Client: The target is a WSC domain-containing protein from Elysia marginata, possibly just one domain, and the binder is a nanobody.

Target sequence: MALWMGCYHSTGDADVFPNTGMVNLRSQIDWNLWKRVGHGEDIIKKCGEEALKKGVHNFGVEFYGECYFGNSPDYSQREVQTSDGCDQHCKWDVGGPDTMVIYNLVWDDRRKTQ

Starting nanobody: QVQLVESGGGSVQPGESLRLSCQASGRDFNLMIFAWYRQAPGKQRELVARILPPGVTTYGDSAWGRFTISRDNTRNTVYLQMTSLNVEDTAVYYCNGEEKVFFFGLRSDEYWGRGTQVTVSS

This is the structural model for those sequences.
């Protein structure tokens, strides 16, 4: 389970997730899926699976499919705002060219009582 | 199902302060995005303030640093502290909640309160 933590301006690969390797999944984007469901679902899933393999709790998605990883993202970066009410920077719940959406992997306590 | 109930609205004079509350019922309050929106007669609904799960806040242009959104996870309550009110702040204020979670796919559920009237008049 991954909690959506917001969309942020990123001015460099290390600003939010310093000293982590980037995994570039942009060639794997299924744009028809994105248009159908309205989100970058396949990329979010793949980045989340990679975060689990790396043993970290956070991942960020920049430029539609560049995944960054860590346990202490820098939330002090400026959250993306738009004056026109249409947020093209984070439209697919992933970041665009200079923006990043951050996710937090959590244990889903709602399922523990099953 | 999440239910949102606003309170604290009323009539005040220009320059006065008012605190709105939004009581959320249901589970997973700490996973939710909360916001206050407002709608004046004849205008589109506009964002006033938003608070994300990690506590990051964003303010609409109309708030001009006069308003503060906060949350109390022990009371499952979201607040909007409004100061230096003027007649242009007269509107119905709505509490909004959103659960945005990836769990076997991305899921976003949105909830609205009924609104509370704020009137600023001399």
């Amino acid at each position: 389970m991954a909690l959506w933590m917001g969309c942020y301006h990123s001015t460099g690969d290390a600003d939010v997730f310093p000293n982590t390797g980037m995994v570039n999944l942009r060639s794997q984007i299924d744009w028809n899926l994105w248009k159908r469901v309205g989100h970058g679902e396949d990329i979010i899933k793949k980045c989340g699976e990679e975060a689990l393999k790396k043993g970290v709790h956070n991942f960020g998605v920049e430029f539609y499919g560049e995944c960054y990883f860590g346990n202490s993202p820098d939330y002090s970066q400026r959250e993306v705002q738009t004056s026109d009410g249409c947020d093209q920077h984070c439209k697919w719940d992933v970041g665009g060219p200079d923006t990043m959406v951050i996710y937090n992997l959590v244990w889903d306590d709602r399922r523990k009582t099953q | 199902q999440v239910q949102l109930v606003e309170s604290g609205g009323g009539s005040v004079q220009p320059g006065e302060s008012l605190r709105l509350s939004c009581q959320a019922s249901g589970r997973d309050f700490n996973l939710m995005i909360f916001a206050w929106y407002r709608q004046a007669p004849g205008k589109q609904r506009e964002l006033v303030a938003r608070i994300l799960p990690p506590g990051v806040t964003t303010y609409g242009d109309s708030a001009w640093g006069r308003f503060t959104i906060s949350r109390d996870n022990t009371r499952n309550t979201v607040y909007l502290q409004m100061t230096s009110l003027n007649v242009e702040d007269t509107a119905v204020y709505y509490c909004n909640g959103e659960e945005k979670v990836f769990f076997f796919g991305l899921r976003s559920d949105e909830y609205w309160g009924r609104g509370t009237q704020v009137t600023v008049s001399s």

How does the nanobody sit?

Consultant: All structures and binding changes here are computational predictions, not observations. Numbering is sequential along each chain, without an antibody scheme. In CDR3, Lys100 and Phe102 form backbone hydrogen bonds with target strand residues Trp4 and Ala2. Lys100 also makes a salt bridge with target Asp93, while Phe102 rests against the target's helical Glu41, Ile44 and Lys45. CDR1 touches target Leu3, Trp4 and Arg110, and CDR2 reaches Met5, Tyr8, Tyr75 and Glu79.

Client: Would p.Phe102Lys be a stronger or weaker candidate for binding?

Consultant: Weaker, by prediction. No reliable pose emerges. A flexible, charged chain probably replaces the ring poorly against target Ile44 and Lys45.

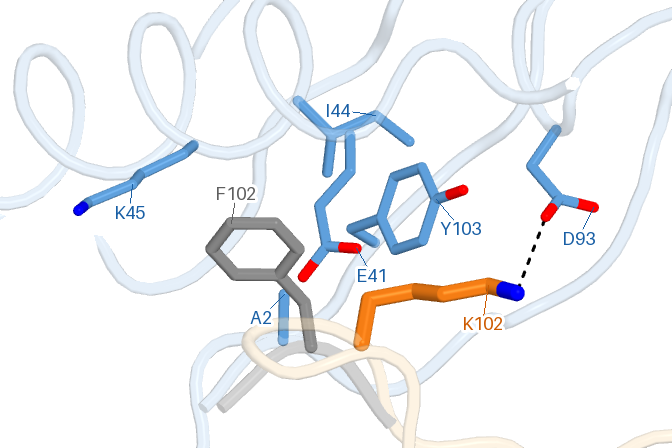
p.Phe102Lys near target Glu41, Ile44 and Lys45, with the old side chain gray, the new one orange and target residues blue. Throughout, dashed lines are the polar contacts of just the one model drawn; the text counts only contacts that most of the models share.

Client: Categorise p.Leu106Ile: affinity-enhancing, reducing or neutral?

Consultant: Affinity-enhancing, as modelled. Both CDR3 side chains touch target His39 and Asp93, and binder Thr58 loses target Gln81, so the contacts don't explain the gain. This becomes the parent sequence, the best so far, against which the next design is judged.

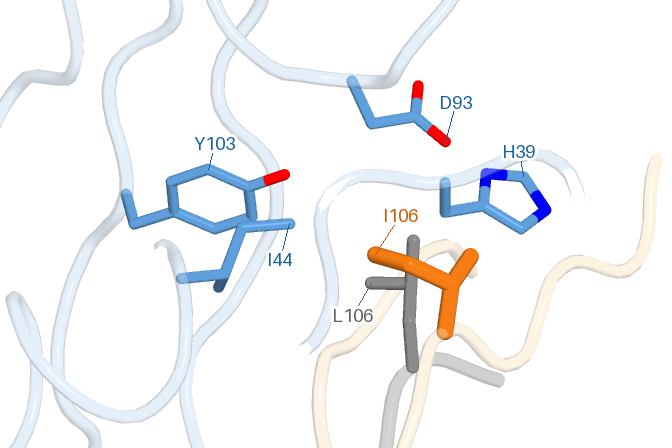
p.Leu106Ile beside target His39 and Asp93.

Client: Does p.Phe102Met strengthen the hold on the target?

Consultant: No, predicted binding weakens, and the placement is uncertain. Methionine is hydrophobic too, so the target's helix may need the ring's flat, rigid shape.

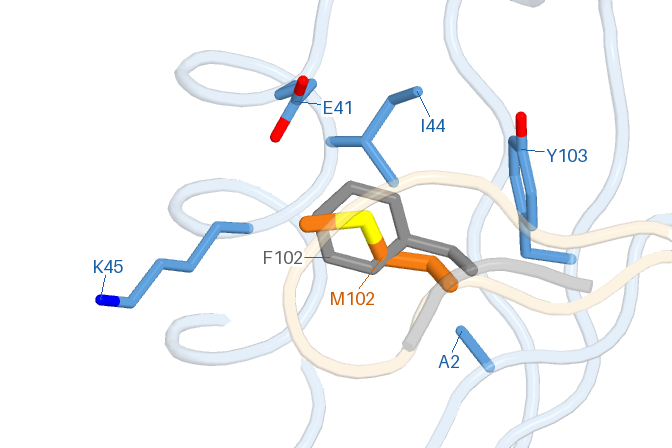
p.Phe102Met near target Glu41, Ile44 and Lys45.

Client: Is binding enhanced by p.Pro53Val?

Consultant: Yes, enhanced in the model. In the parent sequence this CDR2 proline touches target Met5; valine reaches Leu3 as well, plausibly suiting that hydrophobic strand. Binder Val56 and Thr58 also regain target Tyr8 and Gln81. The substitution is kept.

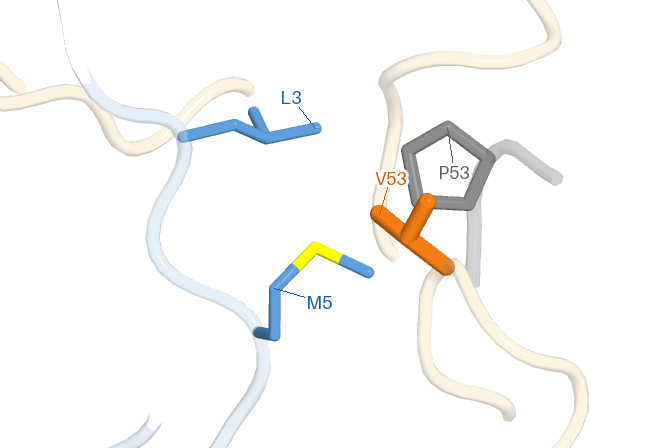
p.Pro53Val beside target Leu3 and Met5.

Client: What do p.Leu31Phe, p.Pro54Asn, p.Phe103Val and p.Ile106Leu together do to affinity?

Consultant: They reduce predicted affinity sharply. Binder Phe31 adds target Met1, and positions 54 and 103 keep their partners. However, Leu106 loses target His39, backbone hydrogen bond included, and Val56 loses target Tyr8. Undoing the earlier isoleucine gain may contribute, but no substitution is isolated.

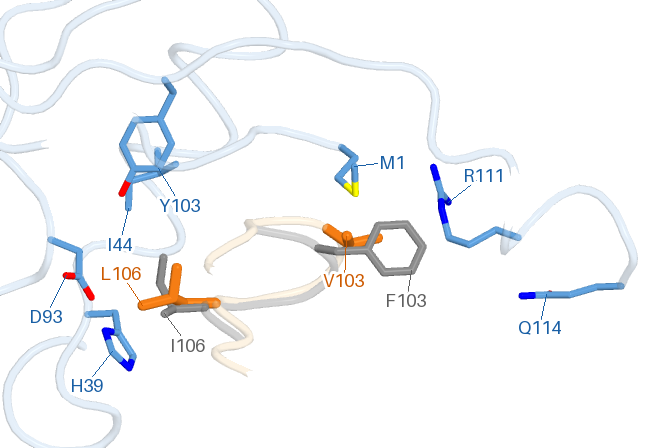
p.Ile106Leu and p.Phe103Val with target Met1, His39 and Asp93.

Client: Is a design with p.Leu52Ile, p.Val53Ile, p.Lys100Gly and p.Phe102Asp stronger or weaker?

Consultant: Far weaker, the prediction suggests, with no dependable pose. The CDR2 substitutions are conservative, so I suspect the loss of the Lys100 salt bridge and Phe102 ring, though the effects cannot be separated.

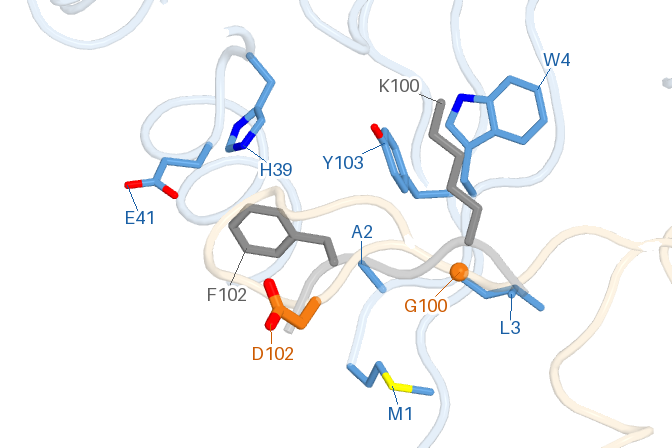
p.Phe102Asp and p.Lys100Gly near target Ala2, Trp4 and Glu41.

Client: How would you categorise p.Phe34Met?

Consultant: Affinity-neutral, as computed. Neither residue at this CDR1 position makes lasting contact with the target. The parent sequence stays.

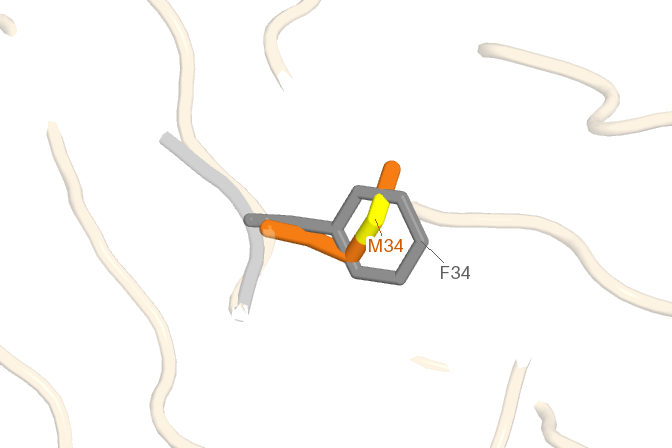
p.Phe34Met, with no target residue close enough to draw.

Client: Does p.Glu99Leu strengthen binding?

Consultant: Yes, it is predicted to, and it joins the parent sequence. This CDR3 position trades a salt bridge with target Arg111 for a glancing touch on Leu3, while binder Arg27 comes near the like-charged target Arg110. Those contacts hardly explain an improvement; perhaps an uncharged residue sits more comfortably beside the hydrophobic strand.

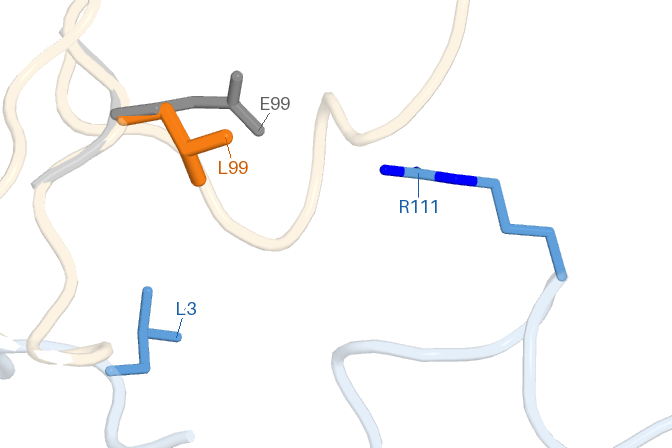
p.Glu99Leu with target Leu3 and Arg111.

Client: Is binding enhanced by combining p.Leu31Met, p.Phe103Val, p.Phe104Gly and p.Ile106Phe?

Consultant: No, it is essentially unaltered in the model. Binder Phe106 spreads onto target Trp4, Glu41 and Tyr103, and Met31 adds target Met1, which Val103 still touches. Gly104 gives up a faint contact with target Glu41. A broader footprint brings no net benefit, so the design is set aside.

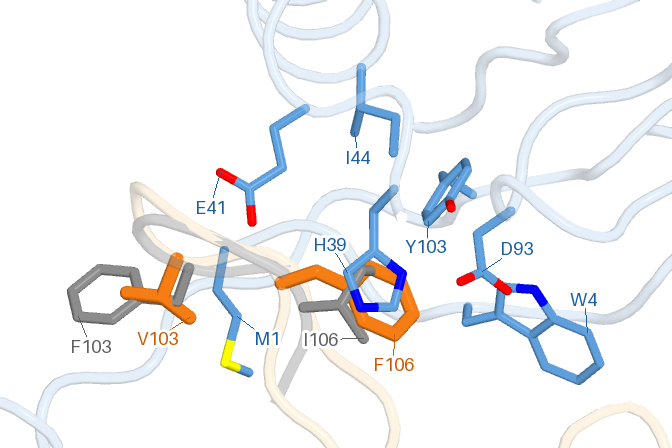
p.Ile106Phe and p.Phe103Val with target Met1, Trp4, His39 and Tyr103.

Client: What do p.Asp28Asn, p.Leu31Phe, p.Phe104Gly and p.Ser108Ile do to affinity?

Consultant: They raise predicted affinity, and all are carried forward. Binder Phe31 covers target Val106 as well as Leu3, and binder Ile106 gains a backbone hydrogen bond to target Glu41. Asn28 gives up the salt bridge to target Arg110, and Val53 loses target Leu3. Position 104 still only grazes the target, and 108 stays clear. Better hydrophobic coverage or a more accommodating CDR3 could be responsible, but the credit belongs to the set.

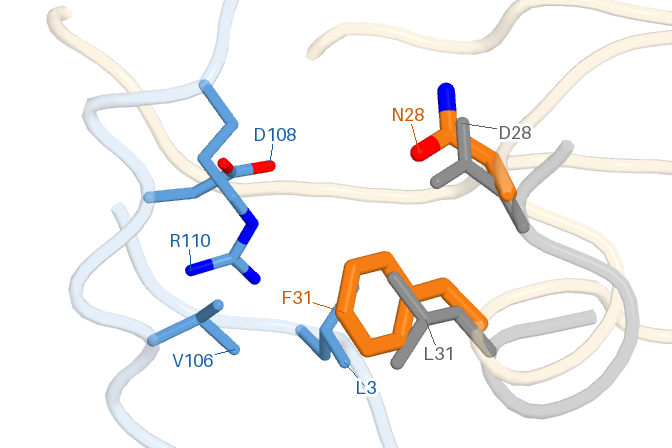
p.Leu31Phe and p.Asp28Asn with target Leu3, Val106 and Arg110.

Client: Would p.Ile33Pro be a stronger or weaker candidate?

Consultant: Much weaker, as modelled. This CDR1 position loses target Trp4 and the nanobody shifts, pulling Phe31 off target Leu3 and Pro54 off target Met5 and Tyr75. Proline may distort the backbone that positions these contacts.

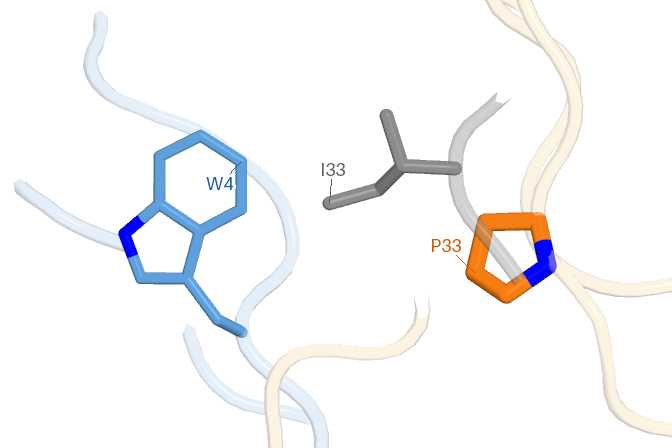
p.Ile33Pro beside target Trp4.

Client: Which category fits p.Phe102Arg?

Consultant: Strongly affinity-reducing, by prediction. Arginine keeps the backbone bond to target Ala2 and adds a salt bridge and hydrogen bond with Glu41. It loses target Lys45, though, and binder Ile106 loses its bond to Glu41. The new polar contacts apparently cannot replace the ring's fit.

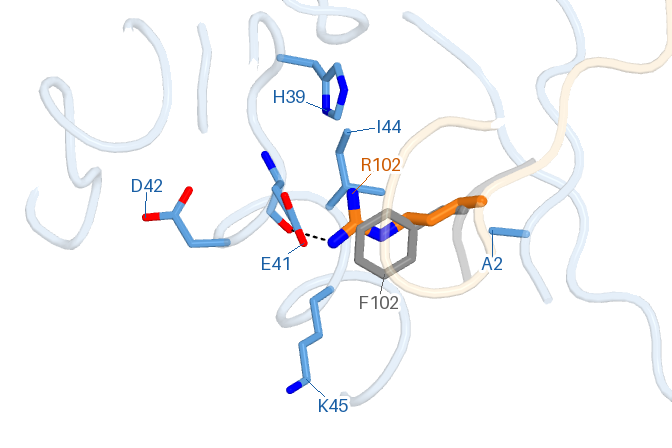
p.Phe102Arg with target Ala2, Glu41, Ile44 and Lys45.

Client: Do p.Asn28Gly, p.Val56Met, p.Lys100Val and p.Gly104Asp strengthen the hold?

Consultant: No, computed binding gets far weaker, and the model cannot place the nanobody with confidence. Valine cannot make lysine's salt bridge to target Asp93, and binder Asp104 could repel target Glu41. Either is plausible; neither is isolated.

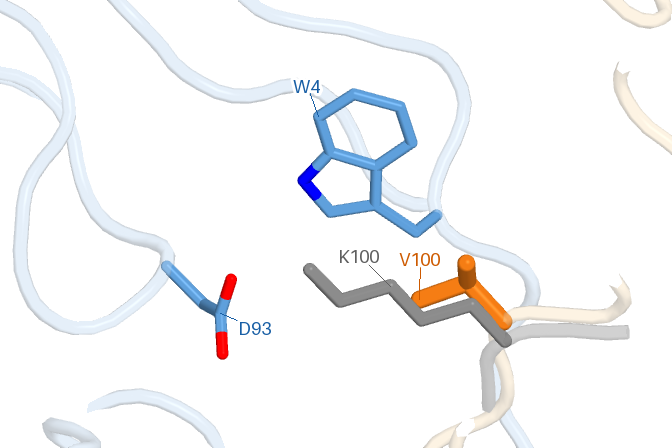
p.Lys100Val near target Trp4 and Asp93.

Client: Is binding enhanced by p.Val56Tyr?

Consultant: No, it is greatly diminished in the prediction. The CDR2 tyrosine keeps target Tyr8, adds Tyr75, and hydrogen-bonds to the backbone of Tyr75 and Ser76. These contacts don't account for the drop, although fitting the larger ring may carry a cost.

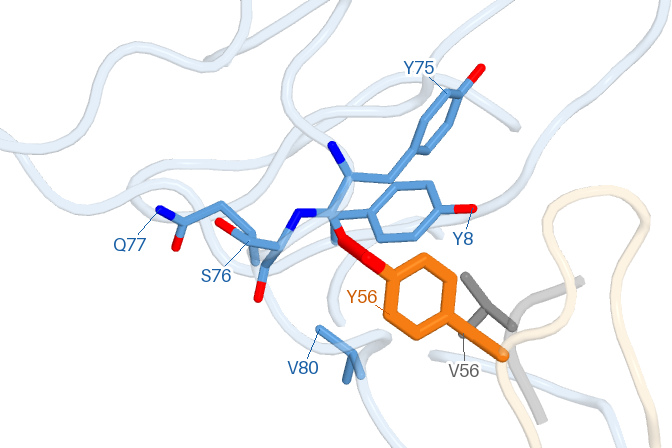
p.Val56Tyr with target Tyr8, Tyr75 and Ser76.

Client: What does p.Glu110Asn do to affinity?

Consultant: It leaves predicted affinity about where it was. This CDR3 position has no steady target partner, charged or uncharged. The parent sequence keeps glutamate.

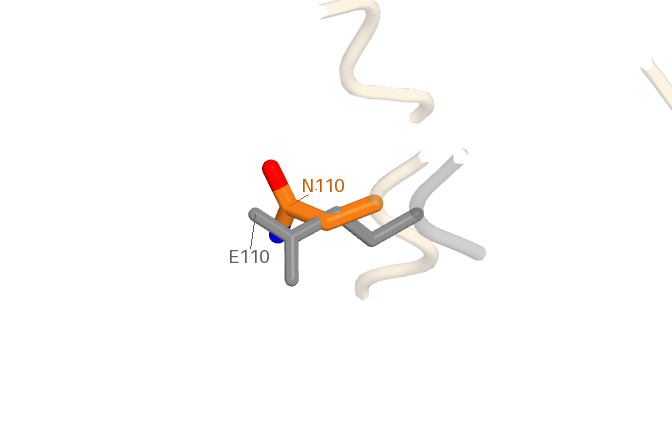
p.Glu110Asn, with no target residue near enough to show.

Client: Would p.Gly26Ile, p.Phe31Trp, p.Phe103Ile and p.Gly104Pro make a stronger or weaker candidate?

Consultant: Weaker, according to the model. Binder Trp31 adds target Met1, Ile103 retains it, and Ile26 stays clear. Pro104 still brushes target Glu41, but the backbone bond to Glu41 moves from binder Ile106 to Gly105. Proline might reshape CDR3 unfavorably, though the other substitutions may matter too.

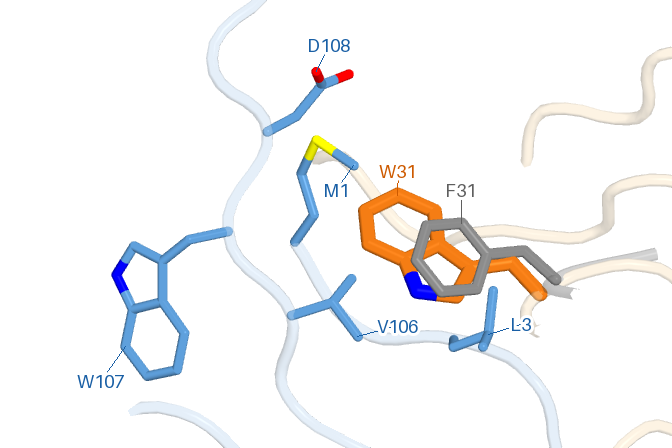
p.Phe31Trp with target Met1, Leu3 and Val106.

Client: How would you categorise p.Ile106Glu?

Consultant: Strongly affinity-reducing, as computed. Glutamate keeps target His39 but loses Ile44 and the backbone bond to Glu41, and brings negative charge near Asp93. Binder Phe102 also moves from target Glu41 and Lys45 toward His39, Asp93 and Tyr103. Repulsion and lost hydrophobic contact probably unsettle the loop.

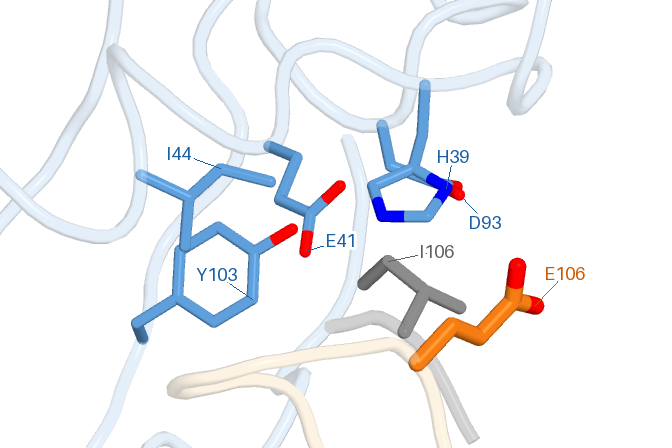
p.Ile106Glu among target His39, Glu41, Ile44 and Asp93.

Client: Which design is best overall?

Consultant: The one carrying p.Asp28Asn, p.Leu31Phe, p.Pro53Val, p.Glu99Leu, p.Phe104Gly, p.Leu106Ile and p.Ser108Ile. It is predicted to bind far better than the starting nanobody, with a confidently modelled interface.

Final sequence: QVQLVESGGGSVQPGESLRLSCQASGRNFNFMIFAWYRQAPGKQRELVARILVPGVTTYGDSAWGRFTISRDNTRNTVYLQMTSLNVEDTAVYYCNGELKVFFGGIRIDEYWGRGTQVTVSS

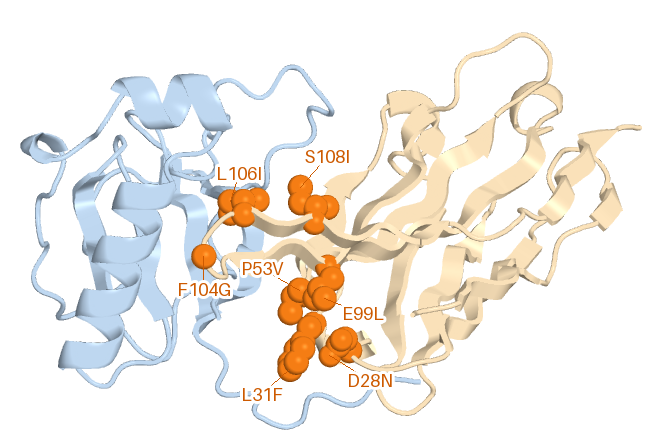
The final complex, with the target pale blue, the binder pale orange and side chains that differ from the start as orange spheres.

Client: What does this target want from a binder?

Consultant: The predictions favor a CDR3 that pairs its backbone with target Ala2 and Trp4, surrounded by well-fitted hydrophobic side chains. Binder position 102 prefers phenylalanine against target Glu41, Ile44 and Lys45, and 106 suits isoleucine beside target His39 and Ile44. Lys100 appears worth keeping opposite target Asp93, although it was only replaced alongside other substitutions.

Along the target's strand, the favored binder residues are Ile33 against Trp4, Val53 against Met5, a compact Val56 against Tyr8, and leucine at 99 near Leu3. Phe31 over target Leu3 and Val106 is supported only in combination.

The predictions argue against lysine, arginine or methionine at binder position 102, glutamate at 106, proline at 33 and tyrosine at 56. Extra contacts are no guarantee: designs that add hydrogen bonds or a salt bridge can fare much worse, while giving up a salt bridge to target Arg110 or Arg111 is compatible with better predicted binding.